The binder covered a loop-rich surface of an Aspergillus protein annotated for ADP-ribosylation. The site ran from a loop bearing a tryptophan and a glycine, across strand residues and a pair of tyrosines, to neighboring loops offering asparagine, aspartate and methionine. The starting design was a helical minibinder of 78 residues.

Target sequence: MHFPSITNLLLIALATWTAASPINLEKRGDIVVGFRRVSKEQAEEYNKKGLYFDHDFEMWGKQIGKGVYTSPSRDEYEQLSDPKNWYCVIKSPSHSFASIPKAWIPEKNPSNQKRLWNQLTESHIDEYVKGLGEDPDKALRLSIMPHGRDRTRTQMLIVPDLATHKHFSVRCYEKKEDVKEGRVDYGAWGVKGEKGT

Starting binder sequence: DEELIDETIEIYRNAPEEIFRDFYWDFRNFFSAYEQHGGFPEDNAILAGLDLDEDGIPSSEEFLEAYREFMRRFLARQ

Folding the sequences together gives this model.
Amino acid sequence: MHFPSITNLLLIALATWTAASPINLEKRGDIVVGFRRVSKEQAEEYNKKGLYFDHDFEMWGKQIGKGVYTSPSRDEYEQLSDPKNWYCVIKSPSHSFASIPKAWIPEKNPSNQKRLWNQLTESHIDEYVKGLGEDPDKALRLSIMPHGRDRTRTQMLIVPDLATHKHFSVRCYEKKEDVKEGRVDYGAWGVKGEKGT
Amino acid sequence: DEELIDETIEIYRNAPEEIFRDFYWDFRNFFSAYEQHGGFPEDNAILAGLDLDEDGIPSSEEFLEAYREFMRRFLARQ
Repeated sequence: MHFPSITNLLLIALATWTAASPINLEKRGDIVVGFRRVSKEQAEEYNKKGLYFDHDFEMWGKQIGKGVYTSPSRDEYEQLSDPKNWYCVIKSPSHSFASIPKAWIPEKNPSNQKRLWNQLTESHIDEYVKGLGEDPDKALRLSIMPHGRDRTRTQMLIVPDLATHKHFSVRCYEKKEDVKEGRVDYGAWGVKGEKGT
Repeated sequence: DEELIDETIEIYRNAPEEIFRDFYWDFRNFFSAYEQHGGFPEDNAILAGLDLDEDGIPSSEEFLEAYREFMRRFLARQ
């Protein structure tokens, strides 16, 4: 006798529905979170392997720390970049990105006046970010990027622990015209900290 | 223009420490933007070897020689 009970069919259907729903129901919609200009070689690596931070690379000019620096628009820093560099777009699933803490890094810590930018170590930034209630290794960092006397430009640092394909995707293009995504708005992201500088 | 680079270096070689410090931080901000946002990676070696004091500031003589070499390369690419 091969008549499954209606109870068994309902349990199978509910289990299938429940298991599928939390995992696959909502396409989170990848949002653009930043842009980056890199060499052809780096762009090809990003396109093949996804976003990463090279832990063997020794950065000298680390205004707000070590990691992957991004700009809010495709052309924000065009005049600084090698004209042969490729154009990369960085995206993140919207729900995942919303849950990542974000800290504004002013030039000085308002609580103790310690300089945060361009320090030998990140110890002052670590203290500041902890003071915001966040883990400095797992918070995105944002700041003004002074360019001569121009203090209107901004940047976001993806710290090393976050610079993975688990959190971010990257796609790089040789031609600027293939990047059609517009400027991102940091103001929509719930960034912690005082933006005094 | 290498003459402007040399003139700048001479001005800051003899400058009071406060004036040199402001020049260094202005350059540091520029170089951070450069390195962070698509500058040539081989240029990092020019600056990476500087001996920095407890405030993170190199000697004026060491820095001004590094500044000369960086600016020579940077302007040649423009």

The binder's second helix supplied most of the starting interface, reaching target Trp60, Gly61, Asn118 and Met145. In the loop after it, binder His37 and Gly38 met target Tyr69, Tyr77, Asp82, Asn85 and Gln155, while Leu47 of the third helix rested on target Trp60.

All structures here were predicted, and every outcome was calculated from their interfaces, not measured. Each mutant carried substitutions in the binder and was compared with the baseline, the best design up to that point.

## Mutant 1

H37Y/G38Q/A48L was predicted to be neutral, and the starting design remained the baseline. Binder Tyr37 kept the histidine's contacts, including the hydrogen bond to target Gln155, and added one to the backbone of target Thr70. Binder Gln38 lost the backbone bond to target Asp82, while Leu48 reached target Glu58 and Trp60. Gains and losses may have cancelled.

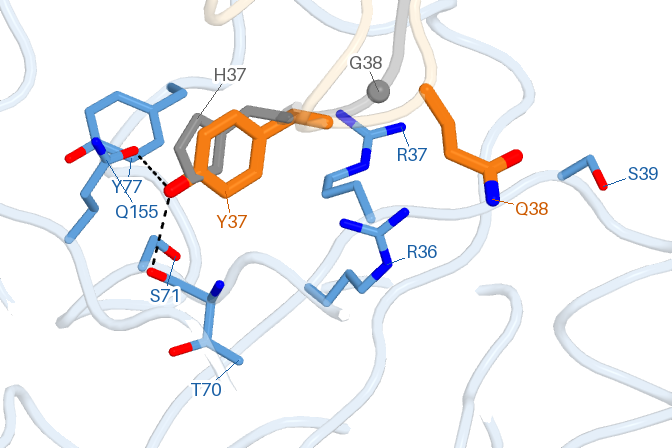
H37Y and G38Q, with old side chains in gray, new ones in orange, and target residues including Thr70, Tyr77 and Gln155 in blue. In every panel, a dashed line is a polar contact in that particular model; the text goes by what most predictions agree on, which may be fewer bonds.

## Mutant 2

G38S/L50W was disfavored by the calculation. Binder Gly38 had made backbone hydrogen bonds to target Asp82 and Asn85, and Leu50 had only grazed target Trp60. The mutant could not be placed reliably, so neither loop substitution could be singled out.

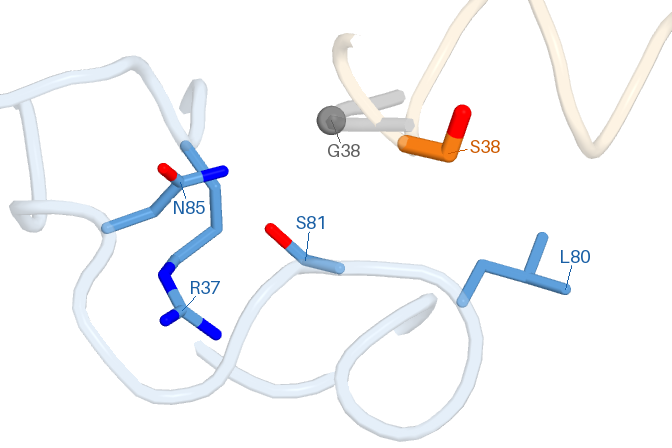
G38S beside target Arg37, Leu80, Ser81 and Asn85.

## Mutant 3

F31L/A33V/G39I came out far behind in the prediction. Binder Phe31 had rested on target Trp60, Ala33 on target Met145, and Gly39 lightly on target Leu80. Branched side chains at the two small positions may have crowded the interface, but there was no dependable model to check.

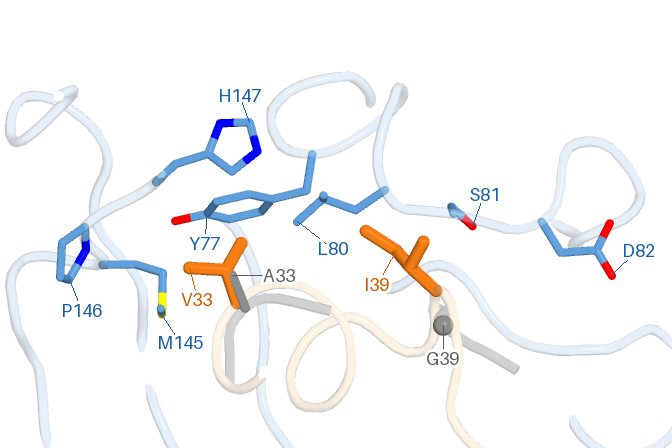
A33V and G39I laid onto the earlier design's pose, near target Leu80, Asp82 and Met145.

## Mutant 4

Y24L/H37N/F40E was predicted to be strongly deleterious, and its binding mode was uncertain. It removed the binder's His37 ring from target Tyr69 and Tyr77 and put an acid where Phe40 had touched target Asp82. Lost packing and charge repulsion were both plausible causes. Binder Tyr24 had scarcely reached target Trp60.

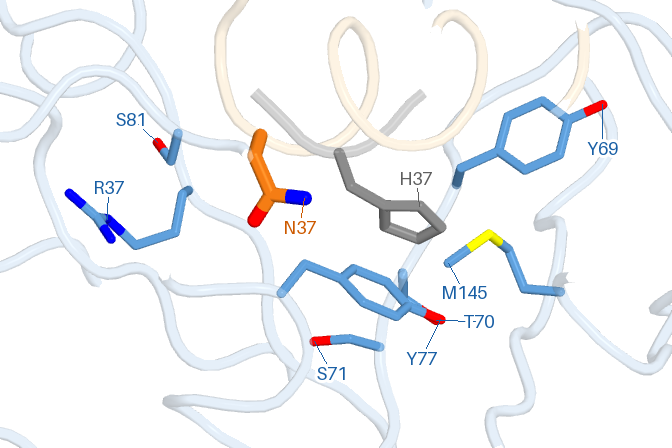
H37N among target Tyr69, Ser71, Tyr77 and Met145.

## Mutant 5

H37L alone was predicted to destabilize the complex greatly. No reliable structure emerged, but this single substitution isolated binder position 37. Leucine offers neither a flat ring for target Tyr69 and Tyr77 nor a polar group for target Gln155, which suggested that hydrophobic bulk was not enough there.

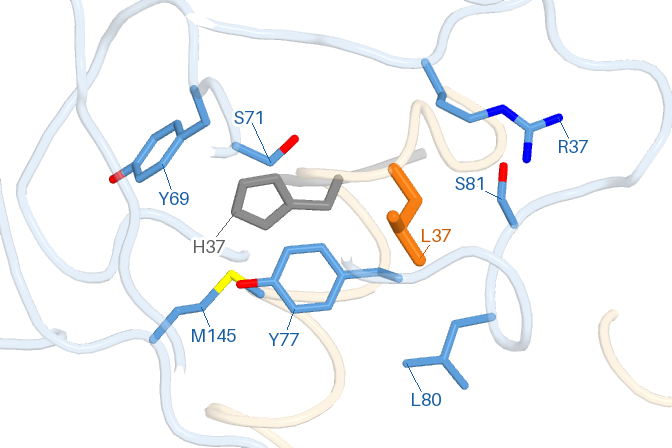
H37L near target Tyr69, Tyr77 and Leu80.

## Mutant 6

The calculation strongly disfavored F30Q/S32L/H37T and gave no trustworthy arrangement of the chains. Besides losing His37, the binder gave up the Ser32 hydroxyl that bonded to target Asn118 and the Phe30 ring that lay on target Leu80. The histidine's loss might have sufficed, though the effects were not separated.

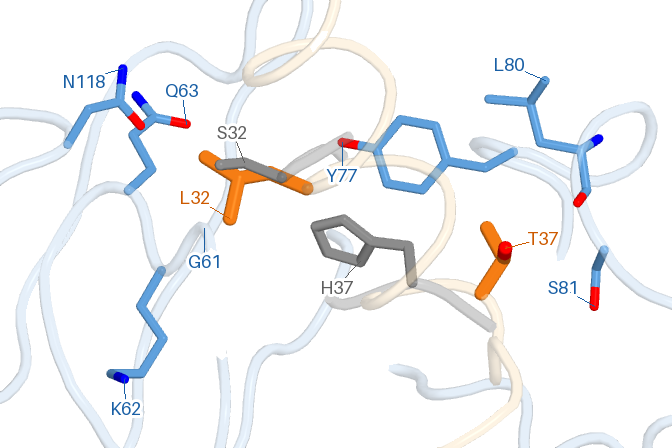
H37T and S32L with target Gly61, Gln63, Tyr77 and Asn118.

## Mutant 7

E35R/F40M came out level in the prediction and was not kept. Binder Glu35 had hydrogen-bonded to the backbone of target Trp60 and Gly61, whereas Arg35 only brushed target Met59. Binder Met40 preserved the contact with target Asp82. The glutamate's bonds seemed dispensable, or were offset by new packing elsewhere on target Leu80 and Met145.

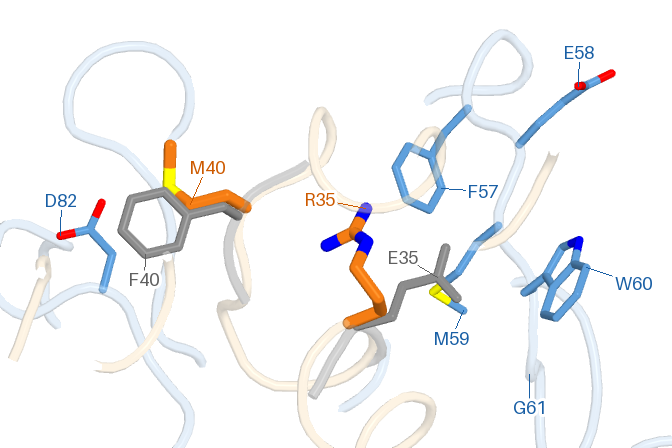
E35R and F40M with target Met59, Trp60, Gly61 and Asp82.

## Mutant 8

A33F/L50T was predicted to be highly deleterious. Binder Ala33 had fitted against target Met145, where a phenyl ring may have lacked room, and Leu50 had been marginal at target Trp60. Without a credible model of the mutant, crowding remained an inference.

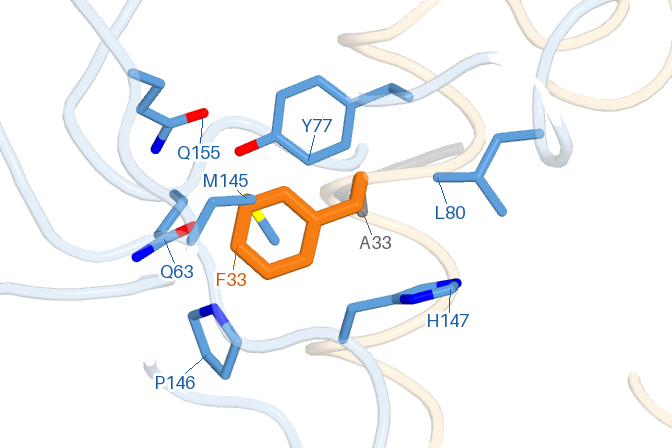
A33F laid onto the earlier design's pose, near target Tyr77, Met145 and Pro146.

## Mutant 9

E35I/N44M was favored by the calculation and became the baseline. Binder Ile35 gave up the glutamate's hydrogen bonds and only skimmed target Lys62. In the third helix, Met44 packed against target Phe57, which the asparagine had hardly reached. Binder His37 gained contact with target Met145, and Ala48 took up contact with target Trp60 as Phe31 lost it. Added nonpolar packing may have helped, but neither substitution was tested alone.

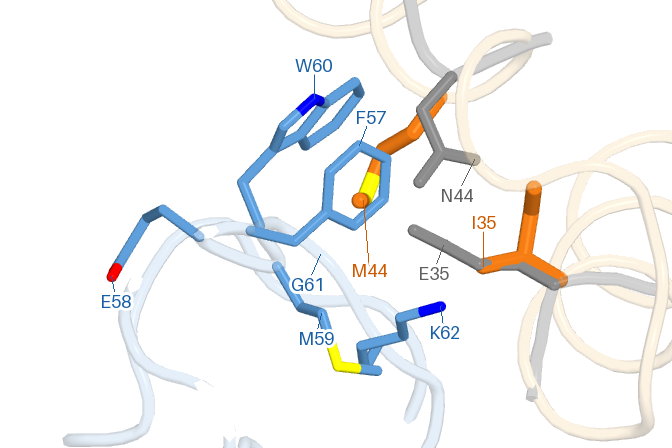
E35I and N44M along the target stretch from Phe57 to Lys62.

## Mutant 10

W25E/Q36A/H37M fell far behind the new baseline in the prediction, with no settled placement. The binder lost the Trp25 indole that had met target Arg115, the Gln36 side chain on target Tyr69, and the His37 ring bonded to target Gln155. Methionine probably shared leucine's shortcomings at position 37.

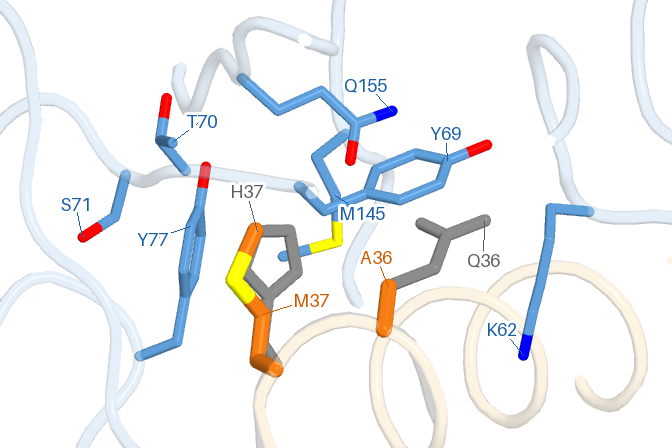
H37M and Q36A near target Tyr69, Tyr77, Met145 and Gln155.

## Mutant 11

R28D/F30W/G38L was predicted to destabilize the complex severely. Binder Arg28 had lain against target Trp60 and Asn118, Phe30 had grazed target Leu80, and Gly38 had bonded to target Asp82 and Asn85. The mutant's geometry was unresolved, so the charge reversal could not be distinguished from the added bulk.

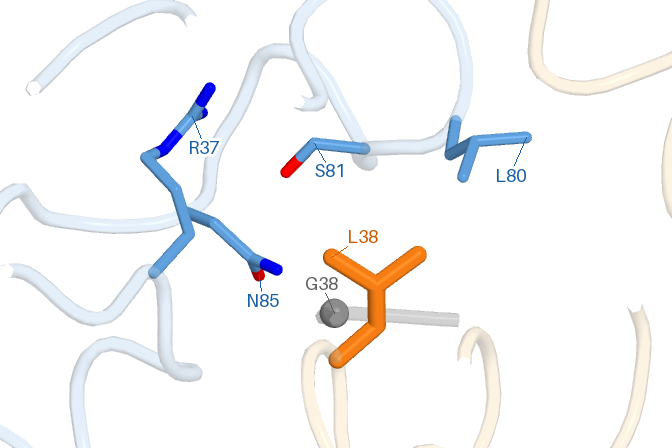
G38L beside target Arg37, Leu80, Ser81 and Asn85.

## Mutant 12

L47S came out behind in the prediction. Binder Ser47 still touched target Trp60, but the binder shifted. Its Phe30, Ala33 and Tyr34 moved onto target His147, while its Gly38 and Phe40 lost their hold on target Asp82. A large nonpolar side chain at position 47 appeared to help seat the whole binder.

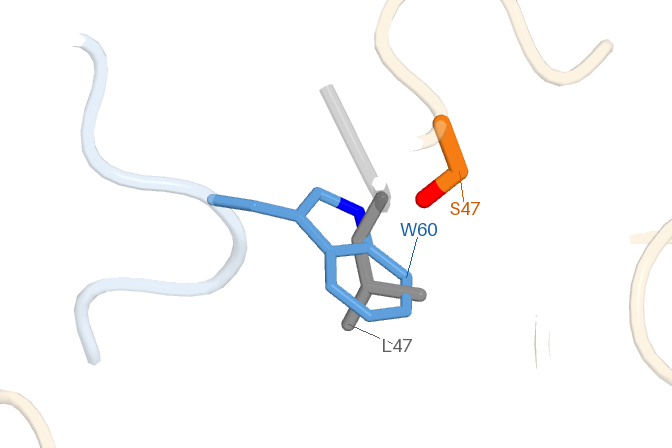
L47S at target Trp60, with the old binder laid onto the new pose.

## Mutant 13

The calculation disfavored F30T. Binder Phe30 had made only glancing contact with target Leu80, and Thr30 was similarly loose near target Pro146, His147 and Gly148. At target Trp60, binder Tyr24 gained contact and Ala48 lost it. These contacts did not explain the result, although threonine's low helix propensity might have contributed.

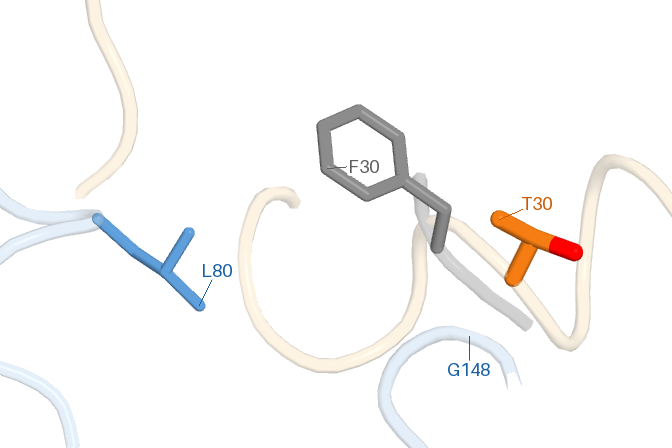
F30T with target Leu80 and Gly148.

## Mutant 14

A48I was predicted to be neutral, so alanine stayed. Both binder side chains leaned on target Trp60, and no other contact changed. The position seemed to accept extra bulk without profiting from it.

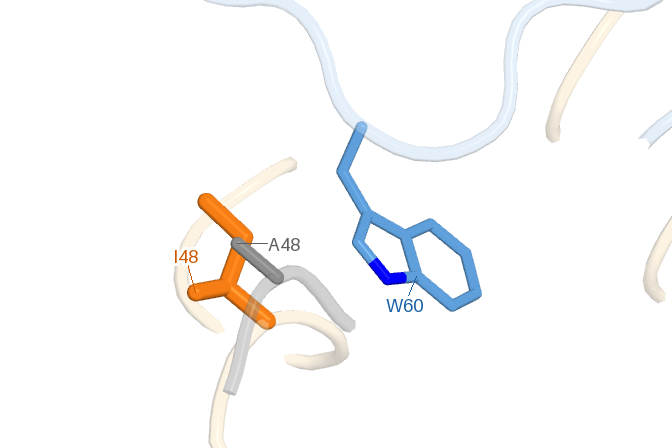
A48I next to target Trp60.

## Mutant 15

G38H/P41D/A48W was heavily disfavored by the calculation and yielded no convincing complex. Binder Pro41 had no steady target contact but may have shaped the start of the third helix. Large rings replacing binder Gly38, by target Asp82, and Ala48, by target Trp60, could also have been hard to accommodate.

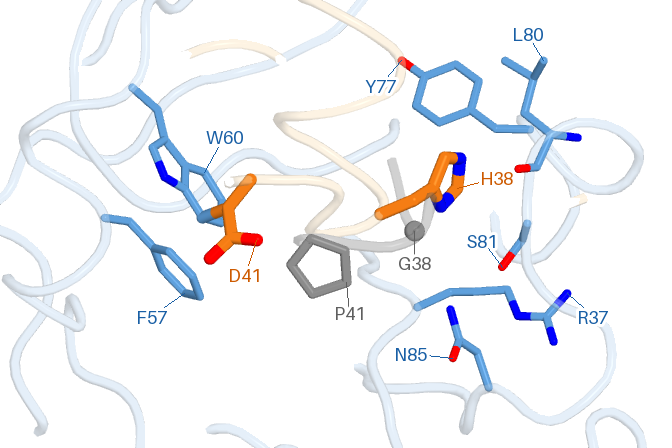
G38H and P41D with target Phe57, Trp60, Leu80 and Asn85.

## Mutant 16

R28S was predicted to stabilize the complex and was carried forward. Binder Arg28 had packed against target Trp60 and Asn118, whereas Ser28 hydrogen-bonded to that asparagine, and binder Ser32 lost its own bond to it. Binder Ile35 gained contact with target Met59, and the Gln36 backbone bonded to target Arg36, while Ala48 left target Trp60. The shorter side chain may have let the helix settle more comfortably.

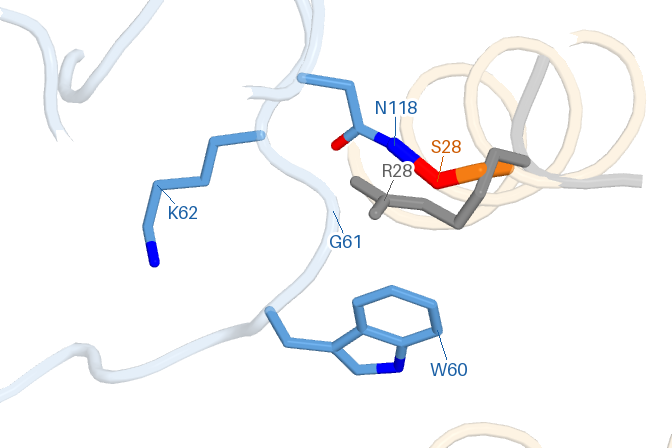
R28S near target Trp60, Gly61, Lys62 and Asn118.

## Mutant 17

R13E/Y24F/L47F came out ahead in the prediction and became the baseline. Binder Phe24 packed against target Trp60, which the tyrosine had merely brushed. Binder Phe47 kept the leucine's contact with that tryptophan and added a backbone hydrogen bond to it, while position 13 had no steady target contact before or after.

Elsewhere, binder Ser28 moved its hydrogen bond to target Gln119 and Phe31 reached target Gly61, while Phe30 left target Leu80 and Ser32 lost a bond to target Gly61. Better aromatic packing around the indole was a plausible explanation, though the three substitutions were not separated.

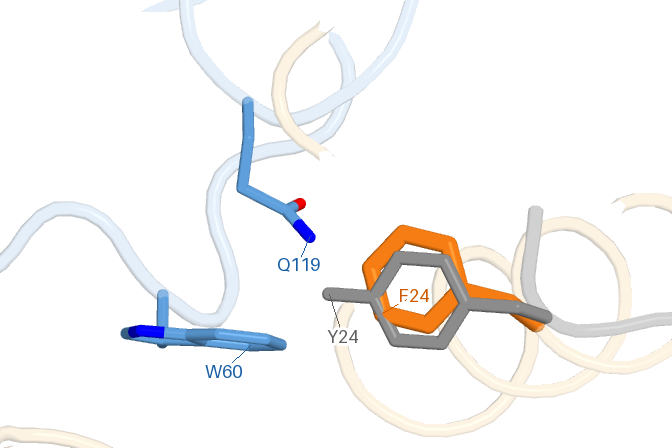
Y24F beside target Trp60 and Gln119.

## Mutant 18

Q36R/H37S/L52Y was predicted to be strongly deleterious, with no reliable bound structure. Binder Gln36 had engaged target Gly61 and Tyr69, His37 had met target Ser71, Tyr77 and Gln155, and Leu52 had nestled among target Met59, Trp60, Gln119 and Leu120. Disturbing any of these sites could have contributed.

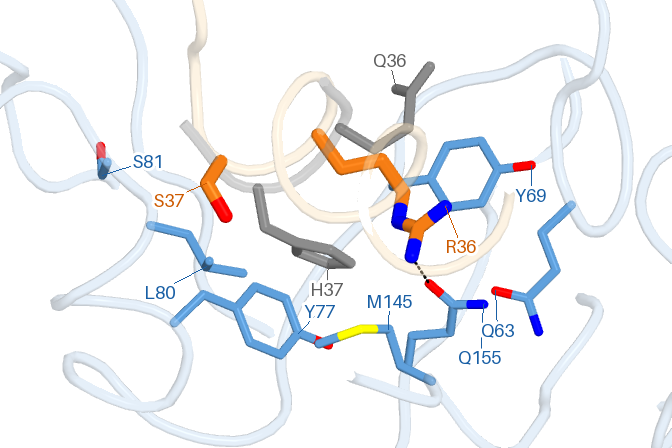
H37S and Q36R among target Gln63, Tyr69, Tyr77 and Gln155.

## The resulting design

Mutant 17 was the best design overall, carrying R13E/Y24F/R28S/E35I/N44M/L47F. It came out far ahead of the starting design in the prediction, and its interface was modelled with confidence.

Final binder sequence: DEELIDETIEIYENAPEEIFRDFFWDFSNFFSAYIQHGGFPEDMAIFAGLDLDEDGIPSSEEFLEAYREFMRRFLARQ

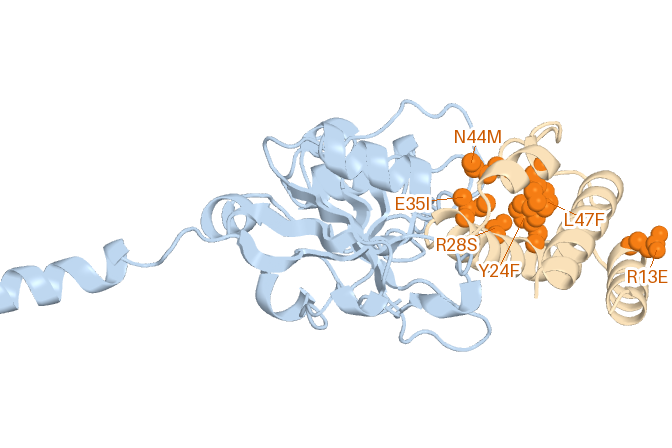
The final complex, with the target in pale blue, the binder in pale orange and the side chains that differ from the start as orange spheres.

The predictions favored a nonpolar, partly aromatic surround for target Trp60, supplied by binder Phe24, Phe31, Met44, Phe47, Leu50, Leu52 and Pro58, with Ile35 on the adjacent target Gly61. Facing target Asn118 and Gln119, they favored the small hydrogen-bonding side chains of binder Ser28, Asn29 and Ser32, flanked by Trp25 on target Arg115. Of that group, only position 28 was tested alone.

At binder position 37, the calculation preferred a polar aromatic ring able to pack on target Tyr77 and bond to target Gln155. Histidine served, and tyrosine was tolerated within a triple mutant. Binder Ala33 and Gly38 were best left small, although that evidence came from combined substitutions and glutamine at 38 appeared in a neutral mutant. Extra bulk at binder position 48 brought no predicted gain. The changes most clearly to avoid, by these predictions, were replacing the ring at binder position 37 with a nonaromatic side chain, shrinking position 47 to serine, and exchanging Phe30 for threonine.